The target is a thiosulfate sulfurtransferase from a Marinimicrobia bacterium. The site is a largely helical surface, with a hydrophobic patch bordered by charged side chains and by the N-terminus of the chain. The binder is an antibody Fv, and residues are numbered sequentially along each chain rather than by an antibody convention. All structures here are computed, and the effect of each mutation is inferred from how a model rates the interface, not from measurement.

Target sequence: MSFQDISIKDFKRDLKHKALIIDIRDEESYHRGNISGSVNYNSEDIIKLIEESVKKEQRNKNIVICCYHGNSSRKVASFLSENGFNNIYSLIGGFSAWQNS

Starting Fv: VH: EVQLQESGPSLVKPSQTLSLTCSVTGDSITSDHWSWIRKFPGNKLEYMGYIFSDGSTKYHPSLKSRISITRDTSKNQYYLQLNSVTTEDTATYYCASEQDGVWGAGTTVTVSS VL: DIVLTQSPATLSVTPGDSVSLSCRASQSEMAVRHWYQQKSHESPRLLIKYASYLESGIPSRFSGSGSGTDFTLSINSVETEDFGMYFCQQDSIDTRTFGGGTKLEIK

The predicted pose of the binder on its target:
Amino acid sequence: MSFQDISIKDFKRDLKHKALIIDIRDEESYHRGNISGSVNYNSEDIIKLIEESVKKEQRNKNIVICCYHGNSSRKVASFLSENGFNNIYSLIGGFSAWQNS
Amino acid sequence: EVQLQESGPSLVKPSQTLSLTCSVTGDSITSDHWSWIRKFPGNKLEYMGYIFSDGSTKYHPSLKSRISITRDTSKNQYYLQLNSVTTEDTATYYCASEQDGVWGAGTTVTVSS
Amino acid sequence: DIVLTQSPATLSVTPGDSVSLSCRASQSEMAVRHWYQQKSHESPRLLIKYASYLESGIPSRFSGSGSGTDFTLSINSVETEDFGMYFCQQDSIDTRTFGGGTKLEIK
Repeated sequence: MSFQDISIKDFKRDLKHKALIIDIRDEESYHRGNISGSVNYNSEDIIKLIEESVKKEQRNKNIVICCYHGNSSRKVASFLSENGFNNIYSLIGGFSAWQNS
Repeated sequence: EVQLQESGPSLVKPSQTLSLTCSVTGDSITSDHWSWIRKFPGNKLEYMGYIFSDGSTKYHPSLKSRISITRDTSKNQYYLQLNSVTTEDTATYYCASEQDGVWGAGTTVTVSS
Repeated sequence: DIVLTQSPATLSVTPGDSVSLSCRASQSEMAVRHWYQQKSHESPRLLIKYASYLESGIPSRFSGSGSGTDFTLSINSVETEDFGMYFCQQDSIDTRTFGGGTKLEIK
């Protein structure tokens, strides 16, 4: 397992201020509420991220993946790790947990 | 420059376990993901599974009950075990580096009584 | 399961011809795609990563394009050293799959 799960507490302390925060929820859900500073990515955007990182040799950036409940973000985090990203995190509990913090 | 070499038996009897070794030189096996792929007669390729740099594994669902991929970091080797083989497991077996896209030369294994 | 269908199965050409090899996935998924070449008595060689990124050392007559479910490998002015098998590969979130291959042979 080449990615890490991260709690809301640790995310706020260590990564929110410096990581690329990717929200993989549907566009409507993202627009109704999201983590400030996050960007909404669909499948095509994830593929473009991989392609750009190969071209720029940039696979060490900190990336946090957020879904609604923390389940699908682990699959996407695993996929990115399988494609050479070294600092991938999945936000435990997703946006739901973020809202309740 | 990474190089991979497969080794193991060329003939295995049905119901036995196929065991292969991949010897890696030019890179540490803890710095990449390493896979096993096989090519059947008729040129069909099948991705069998791989071992991550952290030692975790991911297997093709059709093989999950029979396959094991392990490693020995002190020997810079990783291994394939495939249990309960049948003649349908006759193939050329390759080990490969995932990041570099480099494959070994392949080793042909025939499953026959 | 995702099936990759490569067409044509066999492509007979004269050196100097330009050709396109097709690979179609049965479903759209979050996935990256690669192209491999395998000549007789050799192991497969990676040609193109991520649909269109040409590997170091691969001649510029090779190119790749496509997105979603449809991908193409193009060879501009085939050379005698290009004959052999060509495989597309898809690495999706759940599985890794090879296509059935296209044999490029001399007419």

At the start, light-chain Met30, Val32, Tyr50 and Ile93 cover the patch, which includes target Ile46, Ile47, Ile50, Val54, Val76 and Phe79. The heavy chain reaches target Met1, Ser81 and Glu82 through CDR-H1 and CDR-H2. This design is the current lead until a variant improves on it.

The first variant combines heavy-chain D54A with light-chain Y50F/I93T, and by the model it is much less likely to bind. Heavy-chain Asp54 had hydrogen-bonded to the backbone of target Met1, light-chain Tyr50 to target Arg59, and light-chain Ile93 had rested against target Lys75, Val76 and Phe79. The mutations remove hydrogen-bonding groups and shrink a hydrophobic side chain, but the model cannot place the variant reliably, so the blame cannot be divided.

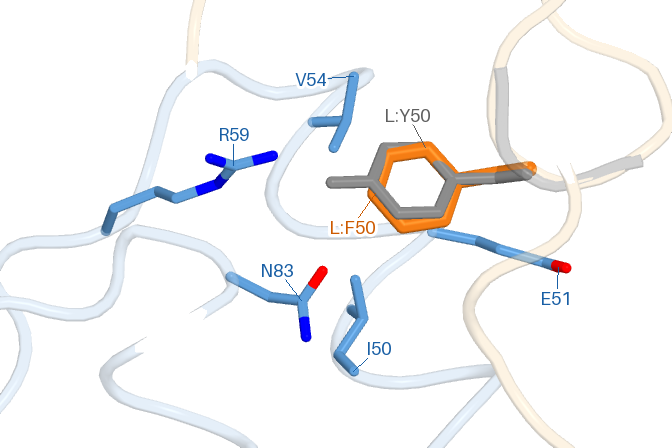
Light-chain Y50F, laid onto the earlier pose beside target Ile50, Glu51, Val54, Arg59 and Asn83, with the old side chain gray, the new one orange and the target blue. The close-ups each come from a single predicted structure, whose polar contacts are dashed; the text goes by what most predictions agree on, which may be fewer bonds.

With heavy-chain F52Y and light-chain A31S/V32T, the modelled interaction gets weaker. Heavy-chain Tyr52 adds a hydrogen bond to target Glu82, and light-chain position 31 stays peripheral. In CDR-L1, however, Thr32 only grazes target Ile47 and Ile50, where valine sat snugly. A hydroxyl facing these isoleucines is a plausible cost.

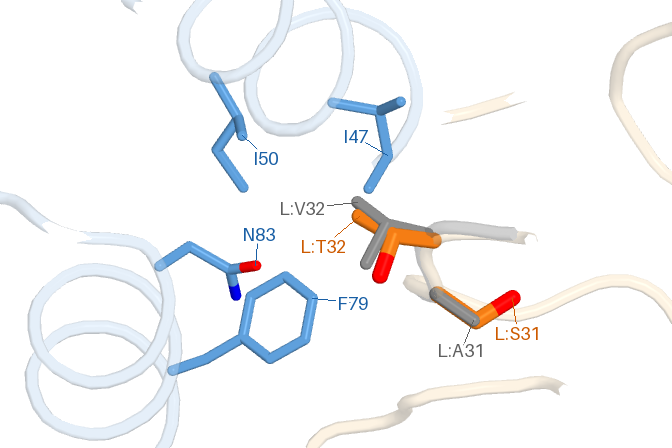
Light-chain V32T and A31S, with target Ile47, Ile50, Phe79 and Asn83.

Light-chain D91H, on its own, is predicted to be beneficial and becomes the current lead. The CDR-L3 aspartate had put a negative charge next to target Glu82. Histidine hydrogen-bonds to that glutamate and lays its ring against target Phe79. Trading likely repulsion for a complementary contact seems to outweigh light-chain Met30 losing touch with target Val76.

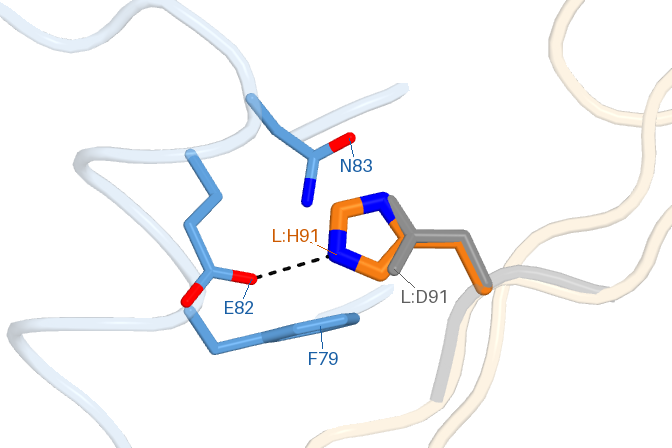
Light-chain D91H, with target Phe79, Glu82 and Asn83.

Heavy-chain Y50F/F52V/K58F is computed to be unfavorable. In CDR-H2, Phe52 had covered target Met1, Ser2 and Glu82, and Lys58 had formed a salt bridge with Glu82. Neither replacement keeps a steady contact, and heavy-chain Phe50 merely brushes the glutamate. Light-chain Arg96 picks up a salt bridge to it, apparently too little to compensate, while light-chain packing on target Ile47 and Phe79 loosens.

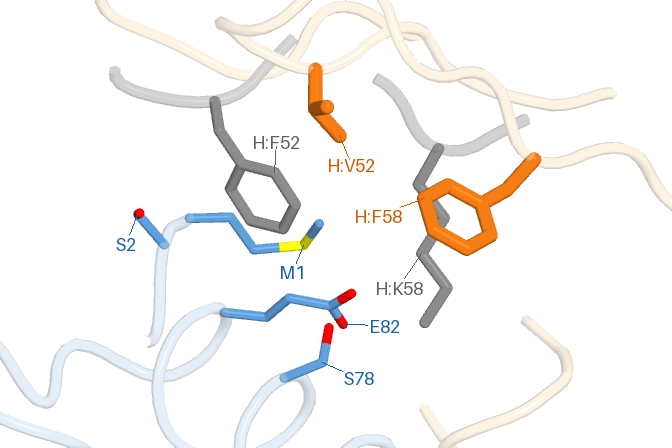
Heavy-chain F52V and K58F, with target Met1, Ser2, Ser78 and Glu82.

Pairing heavy-chain F52Y with light-chain M30I/Y53T gives a variant that is less likely to bind, by the model. The heavy-chain tyrosine keeps the ring contacts and adds hydrogen bonds to target Ser78 and Glu82, so the trouble more likely lies in the light chain. There, the shorter, branched Ile30 no longer reaches target Ile46 and Phe79 as methionine did, and Thr53 gives up the tyrosine's contact with target Lys55.

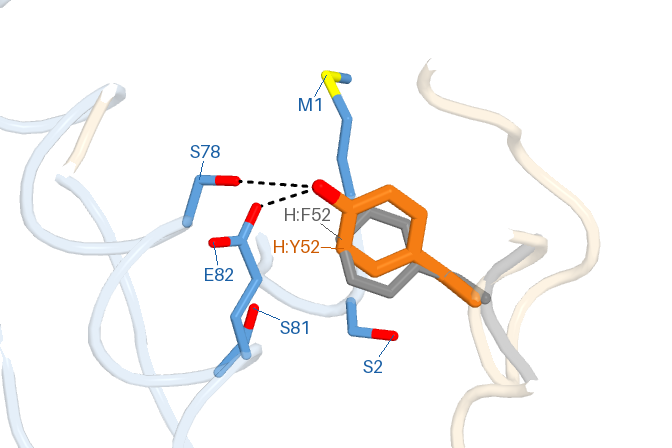
Heavy-chain F52Y, with target Met1, Ser2, Ser78, Ser81 and Glu82.

Heavy-chain Y50W is predicted to be neutral. The tyrosine has no steady target contact in the current lead, whereas the larger indole reaches target Glu82. That extra touch brings no evident gain, and the mutation is not kept.

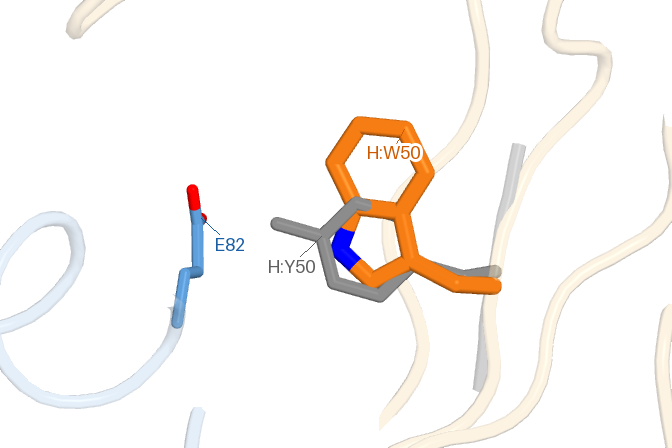
Heavy-chain Y50W, with target Glu82.

For light-chain Y53M/S92D/I93E, the modelled interaction gets much weaker, and no dependable arrangement of the complex emerges. Light-chain Tyr53 had lain against target Lys55, Ser92 at the edge of target Phe79, and Ile93 across target Lys75, Val76 and Phe79. Placing carboxylates on this mostly nonpolar surface, near target Glu82, is probably costly despite the neighboring lysine, though no mutation is tested alone.

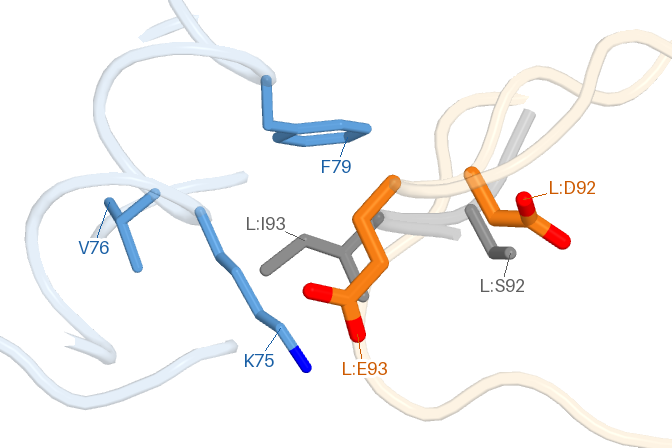
Light-chain I93E and S92D, with target Lys75, Val76 and Phe79.

Heavy-chain F52Y together with light-chain A51T/S92T is computed to be favorable, and all three mutations pass into the current lead. Heavy-chain Tyr52 again keeps the phenylalanine's contacts and hydrogen-bonds to target Ser78 and Glu82. Light-chain Thr51 comes just within reach of target Glu51, and Thr92 skims target Phe79 as serine did. The tyrosine is the most visible change, and its earlier failures may reflect the accompanying mutations, but it has not been isolated.

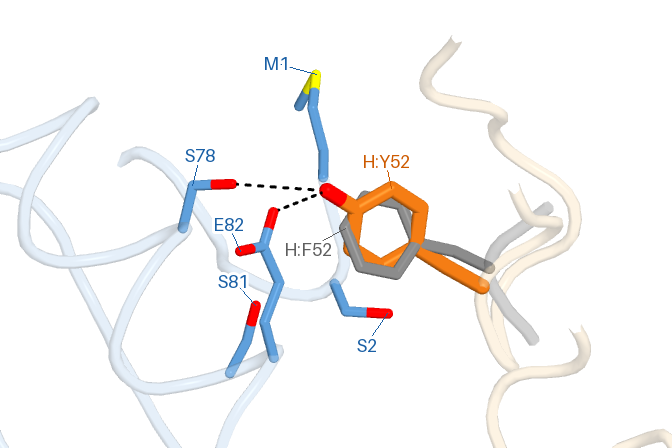
Heavy-chain F52Y, with target Met1, Ser2, Ser78, Ser81 and Glu82.

The single mutation heavy-chain K58G is predicted to be deleterious. The salt bridge to target Glu82 goes, and so do the hydrogen bonds from heavy-chain His33 to the target Ser81 backbone and from heavy-chain Tyr50 to Glu82. The lysine appears to steady this whole polar cluster, although the flexibility of glycine could also contribute.

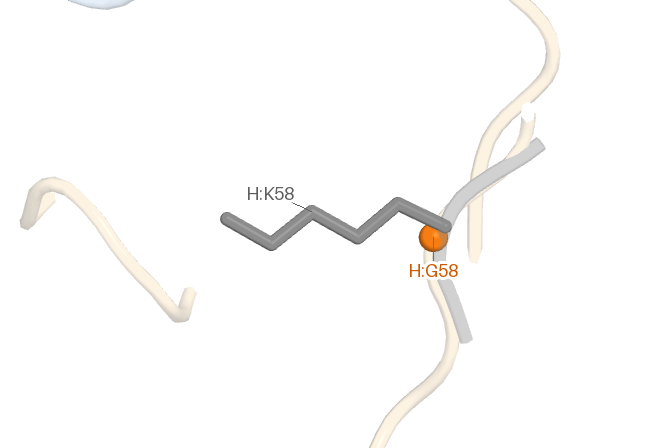
Heavy-chain K58G, with the earlier binder laid onto the new pose and no target residue close enough to be drawn.

Light-chain V32Y makes the Fv far less likely to bind, according to the model. Valine had fitted against target Ile47, Ile50 and Phe79, and with tyrosine the complex can no longer be placed with confidence. The ring is presumably too large for the space. Taken with the threonine variant, this suggests a position that needs a small, nonpolar side chain.

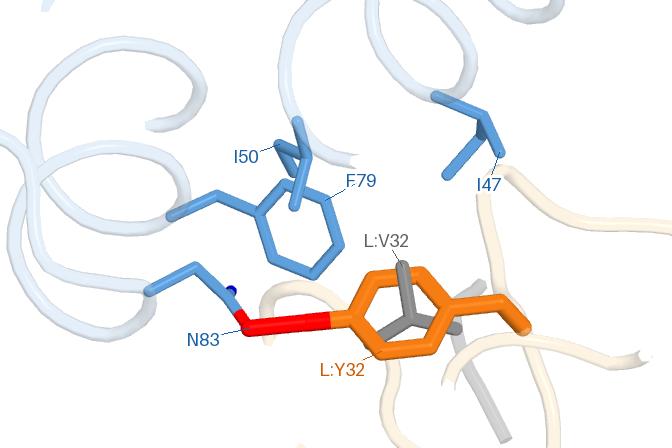
Light-chain V32Y, with target Ile47, Ile50, Phe79 and Asn83.

Heavy-chain Y52F with light-chain H91D/T92S restores three starting residues and is computed to be strongly unfavorable. Heavy-chain Phe52 retains only its contact with target Glu82, without the hydrogen bonds, and light-chain Asp91 again sets like charges side by side. Light-chain position 92 stays marginal. A new hydrogen bond from light-chain Thr51 to target Glu51 does not rescue the variant, which supports the importance of the groups around Glu82.

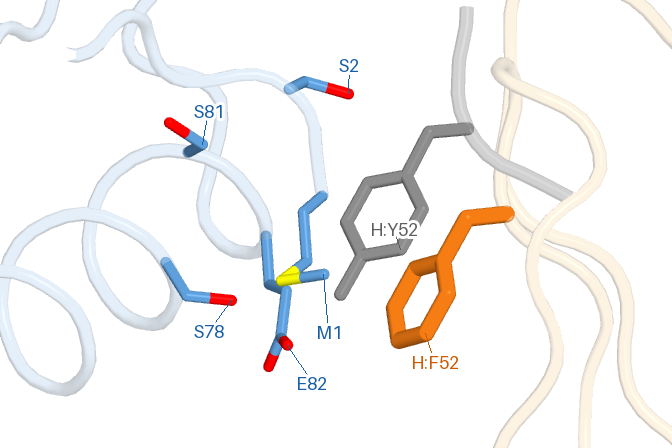
Heavy-chain Y52F, with target Met1, Ser2, Ser78, Ser81 and Glu82.

The modelled interaction gets stronger with heavy-chain D32N and light-chain R33Y/Y50F, and this variant becomes the current lead. Neither heavy-chain position 32 nor light-chain position 33 touches the target steadily, before or after. Light-chain Phe50 gives up the tyrosine's hydrogen bond to target Asn83 and lies along target Ile50, Glu51 and Val54. Asn83 now pairs with light-chain His91, and light-chain Tyr53 settles against Glu51, although light-chain Lys49 comes near the like-charged target Arg59. The contacts do not say which mutation is responsible, but they do suggest that Y50F was not the main problem in the first variant.

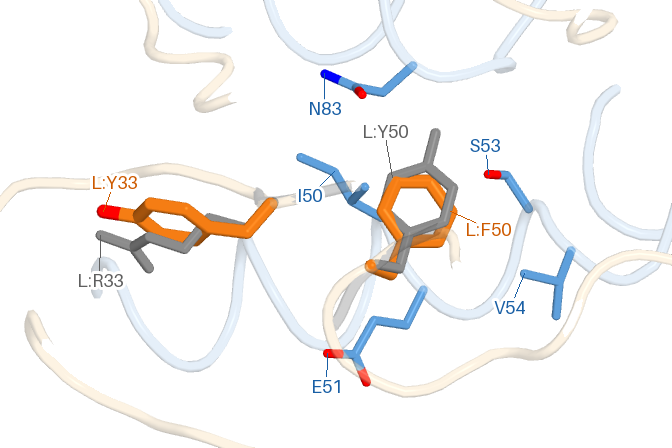
Light-chain Y50F and R33Y, with target Ile50, Glu51, Ser53, Val54 and Asn83.

Heavy-chain Q99N plus light-chain M30W/A31Y is predicted to be deleterious. In CDR-H3, the shorter asparagine loses glutamine's hydrogen bond to the backbone of target Glu82. Light-chain Trp30 gains target Val76 but lets go of Ile47 and Phe79, while Tyr31 remains peripheral despite its size. As with isoleucine, the replacement seems to follow the patch less well than flexible methionine.

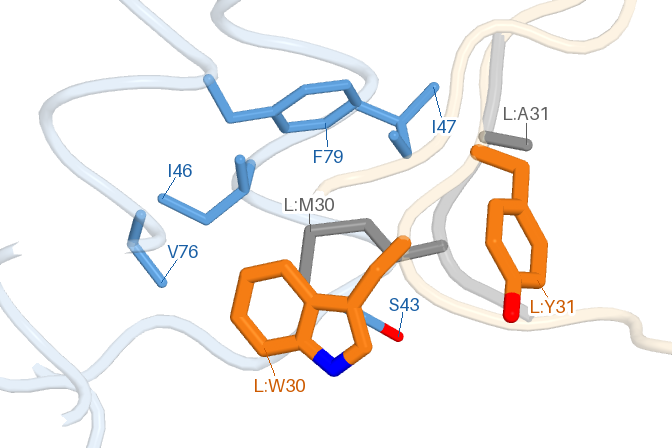
Light-chain M30W and A31Y, with target Ser43, Ile46, Ile47, Val76 and Phe79.

Heavy-chain S53G/Q99M with light-chain F50I leaves the modelled interaction about the same, and the current lead stands. Heavy-chain Gly53 keeps the backbone hydrogen bond to target Ser2 while losing the side-chain one, and Met99 trades its bond to the target Glu82 backbone for contact with Gly84. Light-chain Ile50 still covers target Ile50 and Glu51, though not Val54, and light-chain His91 loses its bond to target Asn83. These positions appear tolerant, unless gains and losses cancel.

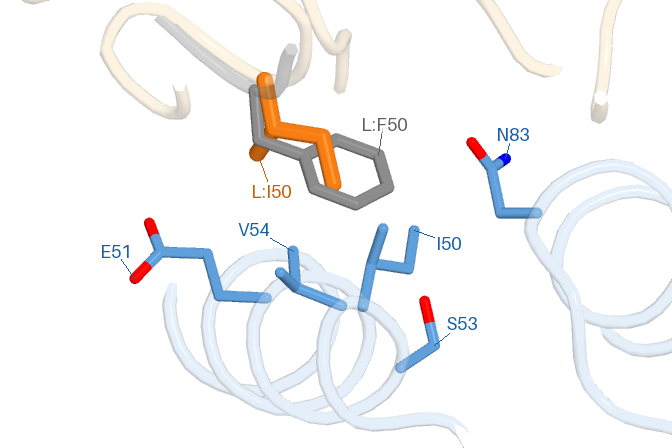
Light-chain F50I, with target Ile50, Glu51, Ser53, Val54 and Asn83.

By the model, heavy-chain S53G/D54F with light-chain T92L is much less likely to bind. The hydrogen bonds from heavy-chain positions 53 and 54 to target Ser2 disappear, and Phe54 finds no steady partner. Heavy-chain His33 and Tyr52 also lose their hydrogen bonds to target Ser81 and Glu82, while light-chain Leu92 stays at the fringe of target Phe79. Since S53G was tolerated in the previous variant, suspicion falls on the loss of Asp54, which was also replaced in the first variant, though never alone.

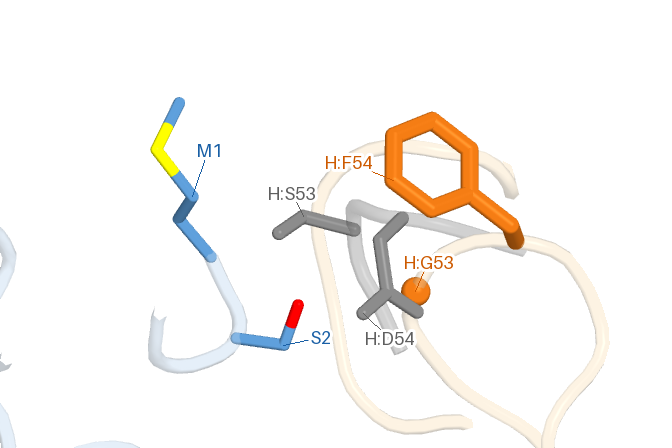
Heavy-chain D54F and S53G, with target Met1 and Ser2.

The best design overall carries heavy-chain D32N/F52Y and light-chain R33Y/Y50F/A51T/D91H/S92T. Its interface is modelled with confidence, and it is predicted to be far more likely to bind than the starting Fv.

Final Fv: VH: EVQLQESGPSLVKPSQTLSLTCSVTGDSITSNHWSWIRKFPGNKLEYMGYIYSDGSTKYHPSLKSRISITRDTSKNQYYLQLNSVTTEDTATYYCASEQDGVWGAGTTVTVSS VL: DIVLTQSPATLSVTPGDSVSLSCRASQSEMAVYHWYQQKSHESPRLLIKFTSYLESGIPSRFSGSGSGTDFTLSINSVETEDFGMYFCQQHTIDTRTFGGGTKLEIK

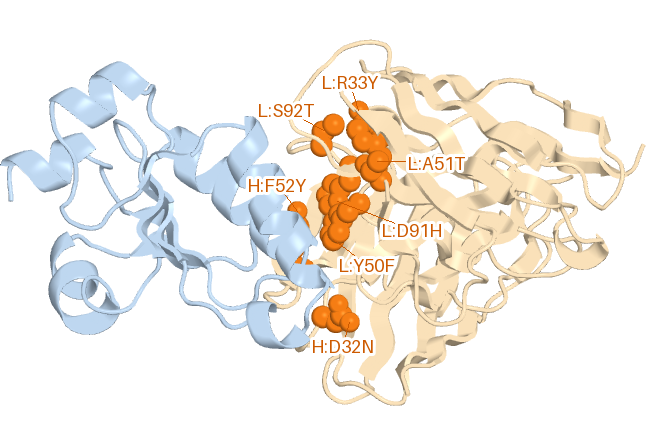
The whole final complex, with the target pale blue, the binder pale orange and the side chains that differ from the start as orange spheres.

The predictions favor a binder that surrounds target Glu82 with complementary partners: a histidine at light-chain 91, a lysine at heavy-chain 58 and, on less direct evidence, a tyrosine at heavy-chain 52. They also favor keeping polar contacts to the target's N-terminus, notably from heavy-chain Asp54. Over the hydrophobic patch they prefer fitted nonpolar side chains on the light chain, with flexible methionine at 30, small valine at 32, isoleucine at 93, and phenylalanine or perhaps isoleucine at 50. The changes to avoid are acidic residues in CDR-L3 near target Glu82 and Phe79, a bulky or polar residue at light-chain 32, and loss of the CDR-H2 salt bridge.